# Fitting a minibinder to a thioesterase surface

A phenylalanine sat at the heart of this site, with a tryptophan to one side, a proline-bearing loop to another and several arginines nearby. The surface belonged to a probable 4-hydroxybenzoyl CoA thioesterase, and facing it were the third and fourth helices of a 90-residue minibinder. All the structures and outcomes here came from a model's predictions, and none was measured.

The target sequence: MTAMTAPFVSEVEVRFRHCDPAGIVFYPRYFEMINDFVEEWFDKGMGLPFHALHVDRQIGTPLASVQCDFTAPSRWHEKLRQELAVRRIGGASFGADVRFVGPDGATRLKAALTIVTVNLRTMRSTAIPDDLRQRMQAFLITG

The starting binder: GNSAEDDELLDKIISQAFKGGSKDDYKKAIKEFLKELKKNVKNFNEEEIMEFISGFMKKLYKELKKQGVSEFEIYAILSELGEKVDDILQ

Here is the predicted structure of the unmutated complex.
Amino acid sequence: MTAMTAPFVSEVEVRFRHCDPAGIVFYPRYFEMINDFVEEWFDKGMGLPFHALHVDRQIGTPLASVQCDFTAPSRWHEKLRQELAVRRIGGASFGADVRFVGPDGATRLKAALTIVTVNLRTMRSTAIPDDLRQRMQAFLITG
Amino acid sequence: GNSAEDDELLDKIISQAFKGGSKDDYKKAIKEFLKELKKNVKNFNEEEIMEFISGFMKKLYKELKKQGVSEFEIYAILSELGEKVDDILQ
């Protein structure tokens, strides 16, 4: 049986806590949404929730860099489709591409993330664990 | 509802809460606003809800800025308000 690769998909509803007084998402709140979505991907997409990784195994996954384009505003009460695909898998880091899409089908943001695996006992980068590497394959963009 | 009447209510909430001129008076303003939101939410359509909440957020922002509260702290307060609003609308 051939495994198929596809983005991890979920949904977030824009709440008032995300918004400026005009009811438009205030841009730092998108990074909170992205962080929540990455955590959801680890948990629901890969079966490796953060507490298991960070507490039980002492492996951290901090963000090393992010490049983000905000392409259209999002309003209170909108439900945004969140999509994540793995762009590349390195030795101790991996790239993820995130896109939020509105109910109108318009892209609201695109973000390119670089995430590093860190040994929390030493606070130094460490090789991506084999099981994490294997589970990311399901979301890897091939091309 | 009547947006002019709602605007007057929101002005009253702000003015009454901030009579002492303290930035901590925002807690009184938020408490009173949430009480009014709870009363009115079932009678408002979606647009009216947004206008009522946005109207309060704009007035609270303006008053906190007048009190010298930093932009960073103002947005933290607005996020706190938004969480409480979200709980009511849930």

Each design was made by editing the best binder so far, which we'll call the template, and was then compared with it.

## The flanks: W76, H77 and the arginines

We began on helix 3 with M50E, at a methionine that lay against the target's W76. By the model, this design was about as likely to bind as the template, which stayed in place. The glutamate kept the tryptophan contact and formed a salt bridge with the target's R75, while binder S54 lost its hydrogen bond to the backbone of target P21. Gain and loss may have cancelled out.

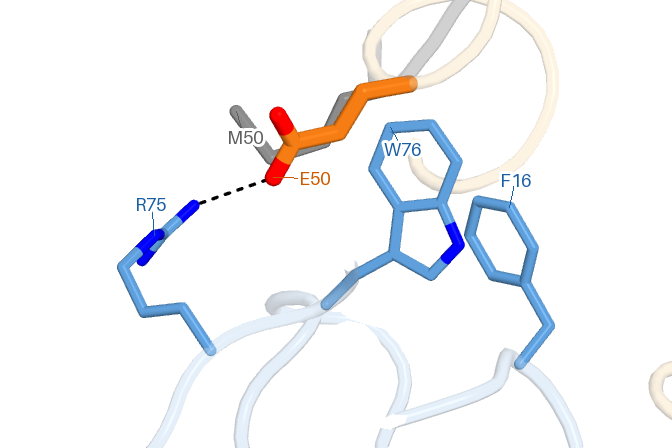
M50E is shown with the old side chain in gray, the new one in orange, and target residues F16, R75 and W76 in blue. Throughout, dashed lines are the polar contacts of just the one model drawn; the discussion ignores those that don't recur across predictions.

Over on helix 4, S79D replaced a serine that hydrogen-bonded to the backbone of the target's R17. The result was a far poorer predicted binder, and it was set aside. The model could not place it on the target with confidence. An acid near arginines sounds attractive, but aspartate may have been too short to pair well, while also giving up the serine's hydroxyl.

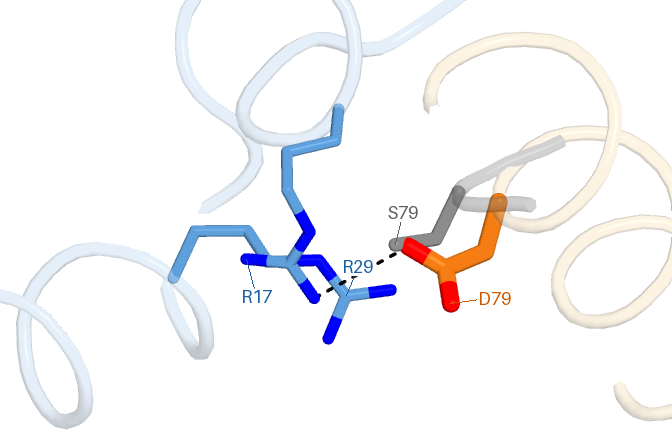
S79D is shown beside the target's R17 and R29.

E46N/D86K edited both helices. Binder E46 had rested on the target's H77 and hydrogen-bonded to it, while D86 had touched target R15 and F16 and bonded to the backbone of F16 and R17. This design was far less likely to bind, by the model, and neither edit was kept. No reliable arrangement of the complex emerged. Lysine cannot accept hydrogen bonds from backbone amides as aspartate can, which made it a suspect, but the effects of the two edits could not be separated.

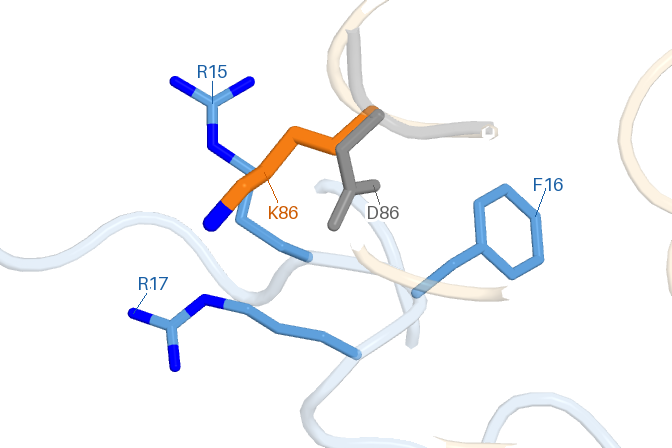
D86K is shown near target R15, F16 and R17, with the variant laid onto the template's pose.

S79Y returned to the serine that bonded to the backbone of target R17. It gave a better predicted binder and became the template. The tyrosine lay against the target's R17 and R29 and hydrogen-bonded to its E32. Reach probably mattered, since the ring could meet arginine side chains that serine or aspartate would struggle to cover.

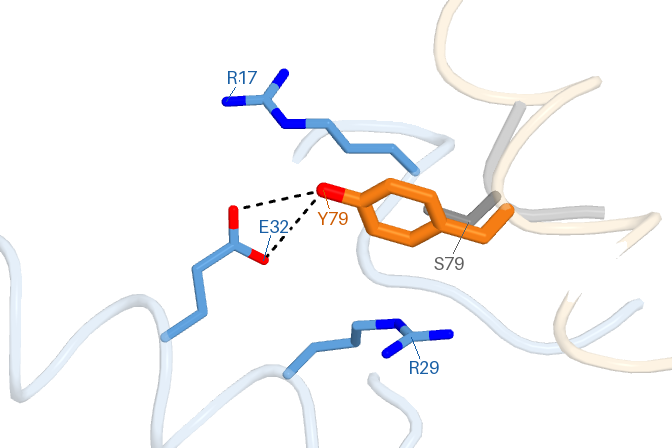
S79Y is shown among the target's R17, R29 and E32.

With Y79 in place, M50E/I53V changed the methionine on target W76 and the isoleucine on target F16. The model made this design more likely to bind, and both edits were carried forward. E50 again paired with the target's R75 while touching W76, and V53 stayed on F16. Binder I49 and M57 now reached F16 too, although S54 lost its backbone hydrogen bond. Perhaps the smaller valine let its neighbors close around the ring. M50E alone had made little difference earlier, but I53V was never tried alone, so the credit went to the pair.

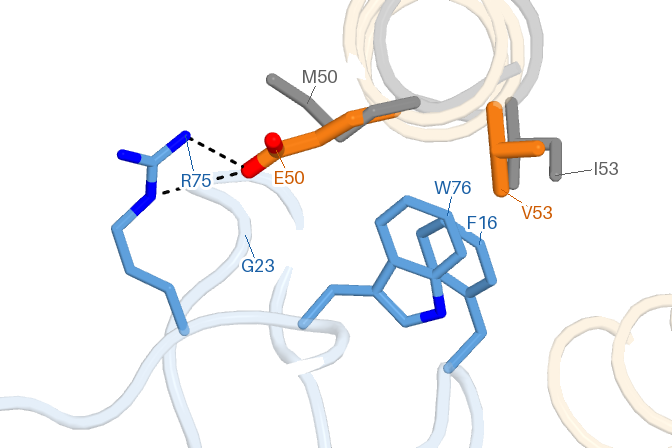
M50E/I53V is shown with target residues F16, G23, R75 and W76.

## The P21 loop and the nearby backbone

Y75F removed the hydroxyl from a binder tyrosine that nestled against the target's D20, P21 and F26. As a predicted binder it was neither better nor poorer to any clear degree, and the template kept its tyrosine. Phenylalanine touched the same residues, suggesting that the ring did the work here.

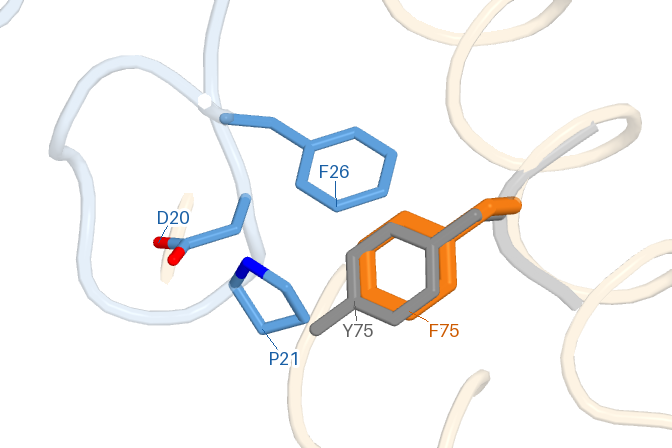
Y75F is shown against the target's D20, P21 and F26.

D86N exchanged an acid for its amide. In this template, D86 touched target R15 and F16, bonded to the backbone of F16 and R17, and also formed a salt bridge with R17. The design was much less likely to bind, by the model, and was dropped. Asparagine retained the R15 contact and the bond to the F16 backbone, but lost its packing against F16 and its links to R17. The two side chains are nearly the same size, so the site seemed to need the carboxylate, which can accept backbone hydrogen bonds and balance an arginine at once.

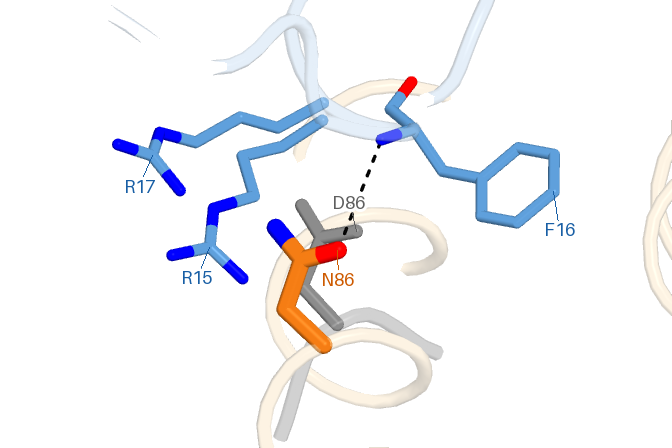
D86N is shown next to target R15, F16 and R17.

In L78K, the edit fell on a helix 4 leucine that leaned on the target's P21. This made a far poorer predicted binder, so leucine stayed. The binder's position became too uncertain to read contacts from. A proline ring offers a nonpolar surface, and pressing lysine against it probably meant taking a charge out of water with little in return.

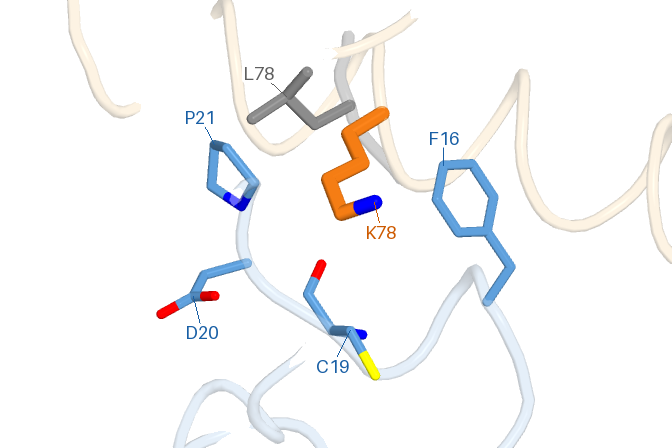
L78K is shown with the target's F16, C19, D20 and P21.

## Around the F16 ring

I49V/E83R shortened an isoleucine that touched target F16 and W76, and reversed the charge of a glutamate lying along target R17. By the model, the chance of binding was about the same, and the template was unchanged. V49 still met both aromatic rings, and R83 still lay against R17. Unless the edits offset each other, position 49 could spare a methyl group and the charge at 83 mattered little.

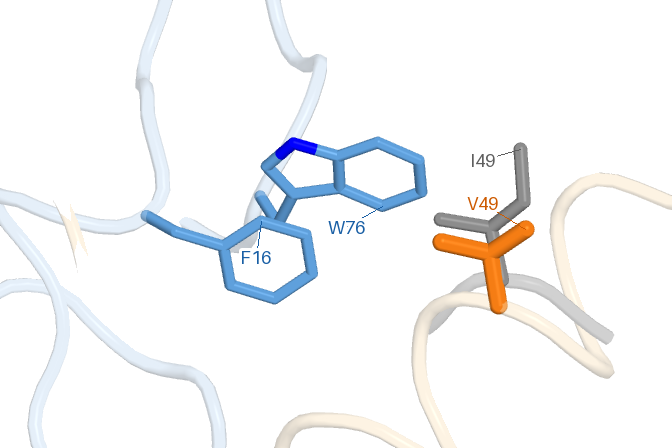
I49V is shown beside the target's F16 and W76.

G82W put the largest side chain at a binder glycine that only grazed target F16 and R17. The design was far less likely to bind, by the model, and went no further. The prediction settled on no trustworthy placement. The glycine's sparse contacts may have reflected a close approach of helix 4 to the target, with no room for an indole ring.

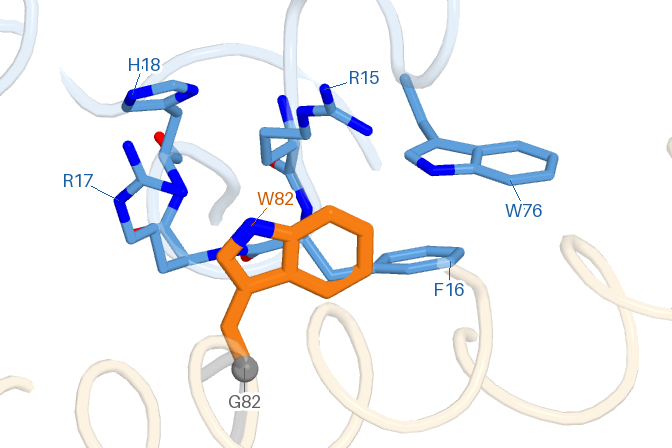
G82W is shown near target R15, F16, R17, H18 and W76, with the variant superimposed on the template's pose.

I49Q revisited the isoleucine that met the target's F16 and W76. It produced a poorer predicted binder and was not kept. Glutamine made only glancing contact with the rings, and binder M57 came away from F16 as well. Set beside the tolerated valine, this suggested that the aromatic patch preferred a branched, nonpolar partner to a flexible, polar one.

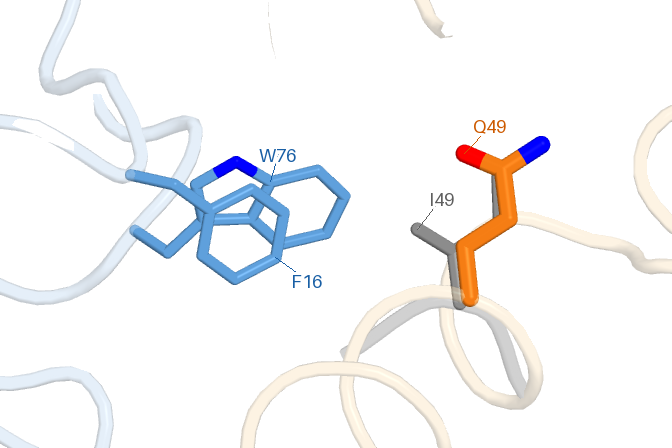
I49Q is shown with target residues F16 and W76.

V53L added a carbon to the valine resting on target F16. The model judged this design much less likely to bind, so valine remained. Leucine still touched F16, binder S54 regained its bond to the backbone of target P21, and M57 picked up the target's D20. Those contacts did not explain the drop. Shape might have, since valine and the original isoleucine both branch next to the backbone, whereas leucine carries its bulk farther out.

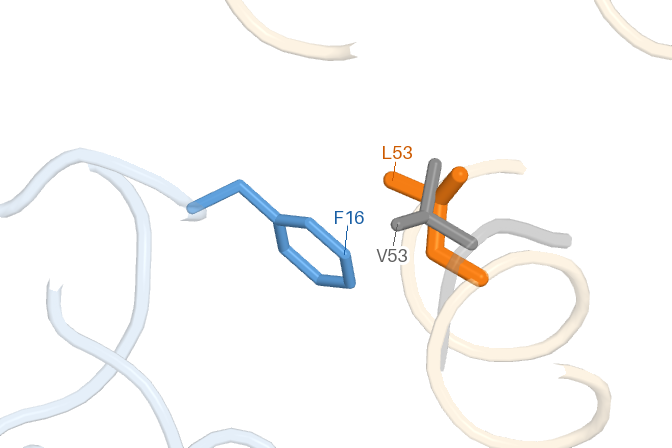
V53L is shown against the target's F16.

G82T placed a modest side chain at the glycine that skimmed target F16 and R17. It was a far poorer predicted binder, and the template kept G82. As with tryptophan, the model could not seat the binder convincingly. That two such different sizes fared alike suggested very little space at this spot.

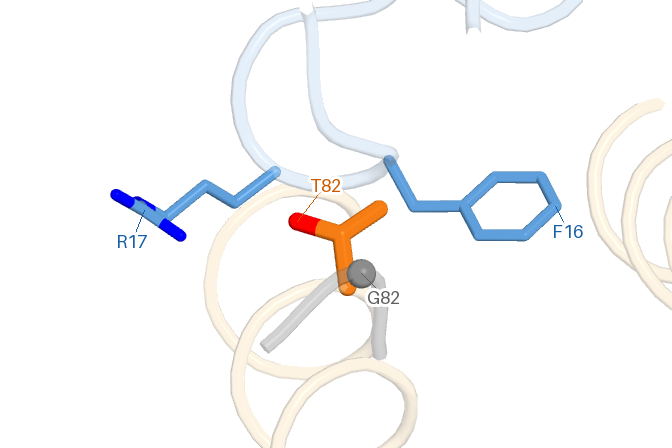
G82T is shown beside target F16 and R17.

## From P21 across to R29

K58S trimmed a helix 3 lysine that lay over the target's P21. The design was a comparable predicted binder, and the template stood. Serine scarcely reached the proline, so the lysine's contact apparently contributed little.

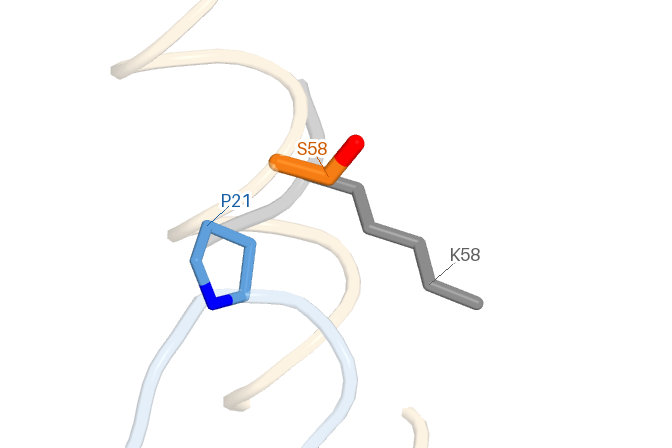
K58S is shown near the target's P21.

S54V changed a serine that, in this template, only brushed target F16, P21 and G23. By the model, the design was more likely to bind, and it became the template. Valine settled against G23, while binder M57 lost its contact with P21. A glycine leaves its stretch of backbone exposed, and a compact nonpolar side chain probably covered that surface better than serine had.

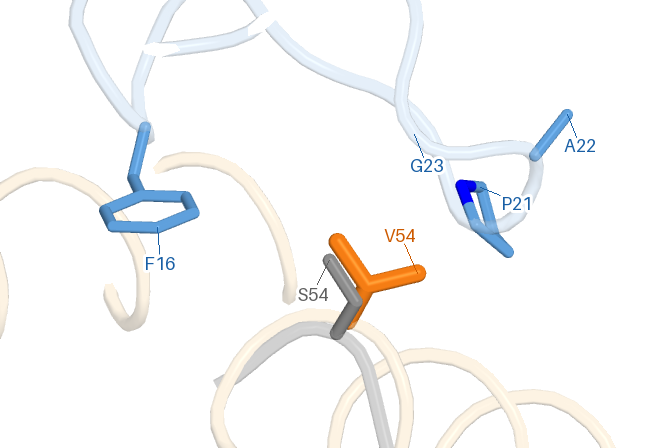
S54V is shown with the target's F16, P21, A22 and G23.

Y79E replaced the tyrosine lying against target R17 and R29. This design was about equally likely to bind, by the model, so tyrosine was retained. Glutamate gave up R17 but touched R29 and formed a salt bridge with it, close to the like charge of the target's E32. Those effects may have balanced. Aspartate had fared badly here, though in an earlier template, so the likelier problem then was short reach rather than negative charge alone.

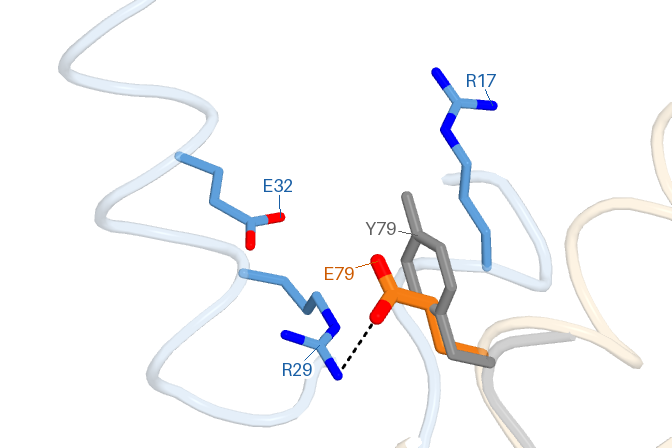
Y79E is shown among target residues R17, R29 and E32.

## The whole interface

The best design overall carried M50E/I53V/S54V/S79Y. It was a far better predicted binder than the start, and its interface was modelled with confidence.

Its sequence: GNSAEDDELLDKIISQAFKGGSKDDYKKAIKEFLKELKKNVKNFNEEEIEEFVVGFMKKLYKELKKQGVSEFEIYAILYELGEKVDDILQ

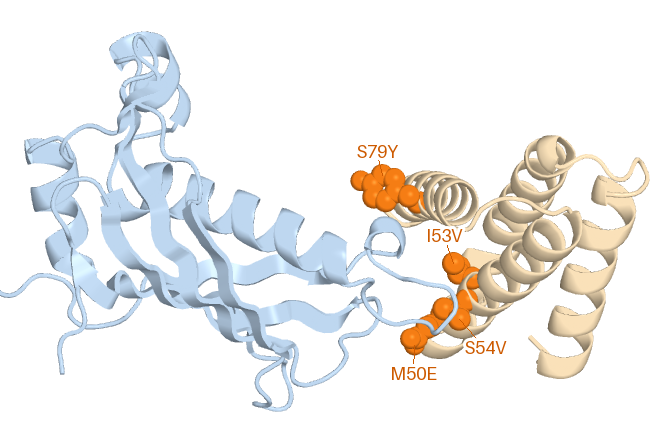
The final complex is shown with the target in pale blue, the binder in pale orange, and the side chains that differ from the start as orange spheres.

So what did this target want? The predictions favored a close nonpolar fit around its F16, supplied by binder I49, V53, M57, V85 and L89, with I49 and L89 also meeting W76. They favored valine at binder position 54 against target G23, and leucine at 78 and an aromatic ring at 75 against target P21. On the polar side, they favored aspartate at 86, engaging the target's backbone and R17, and a side chain at 79 long enough to reach target R29. Binder E46 and E50 met the target's H77 and R75, though neither was shown to help on its own, and positions 58 and 83 appeared tolerant.

The choices to avoid, by the model, were added bulk at binder G82, loss of the charge at 86, lysine at 78, glutamine at 49, leucine at 53 and aspartate at 79.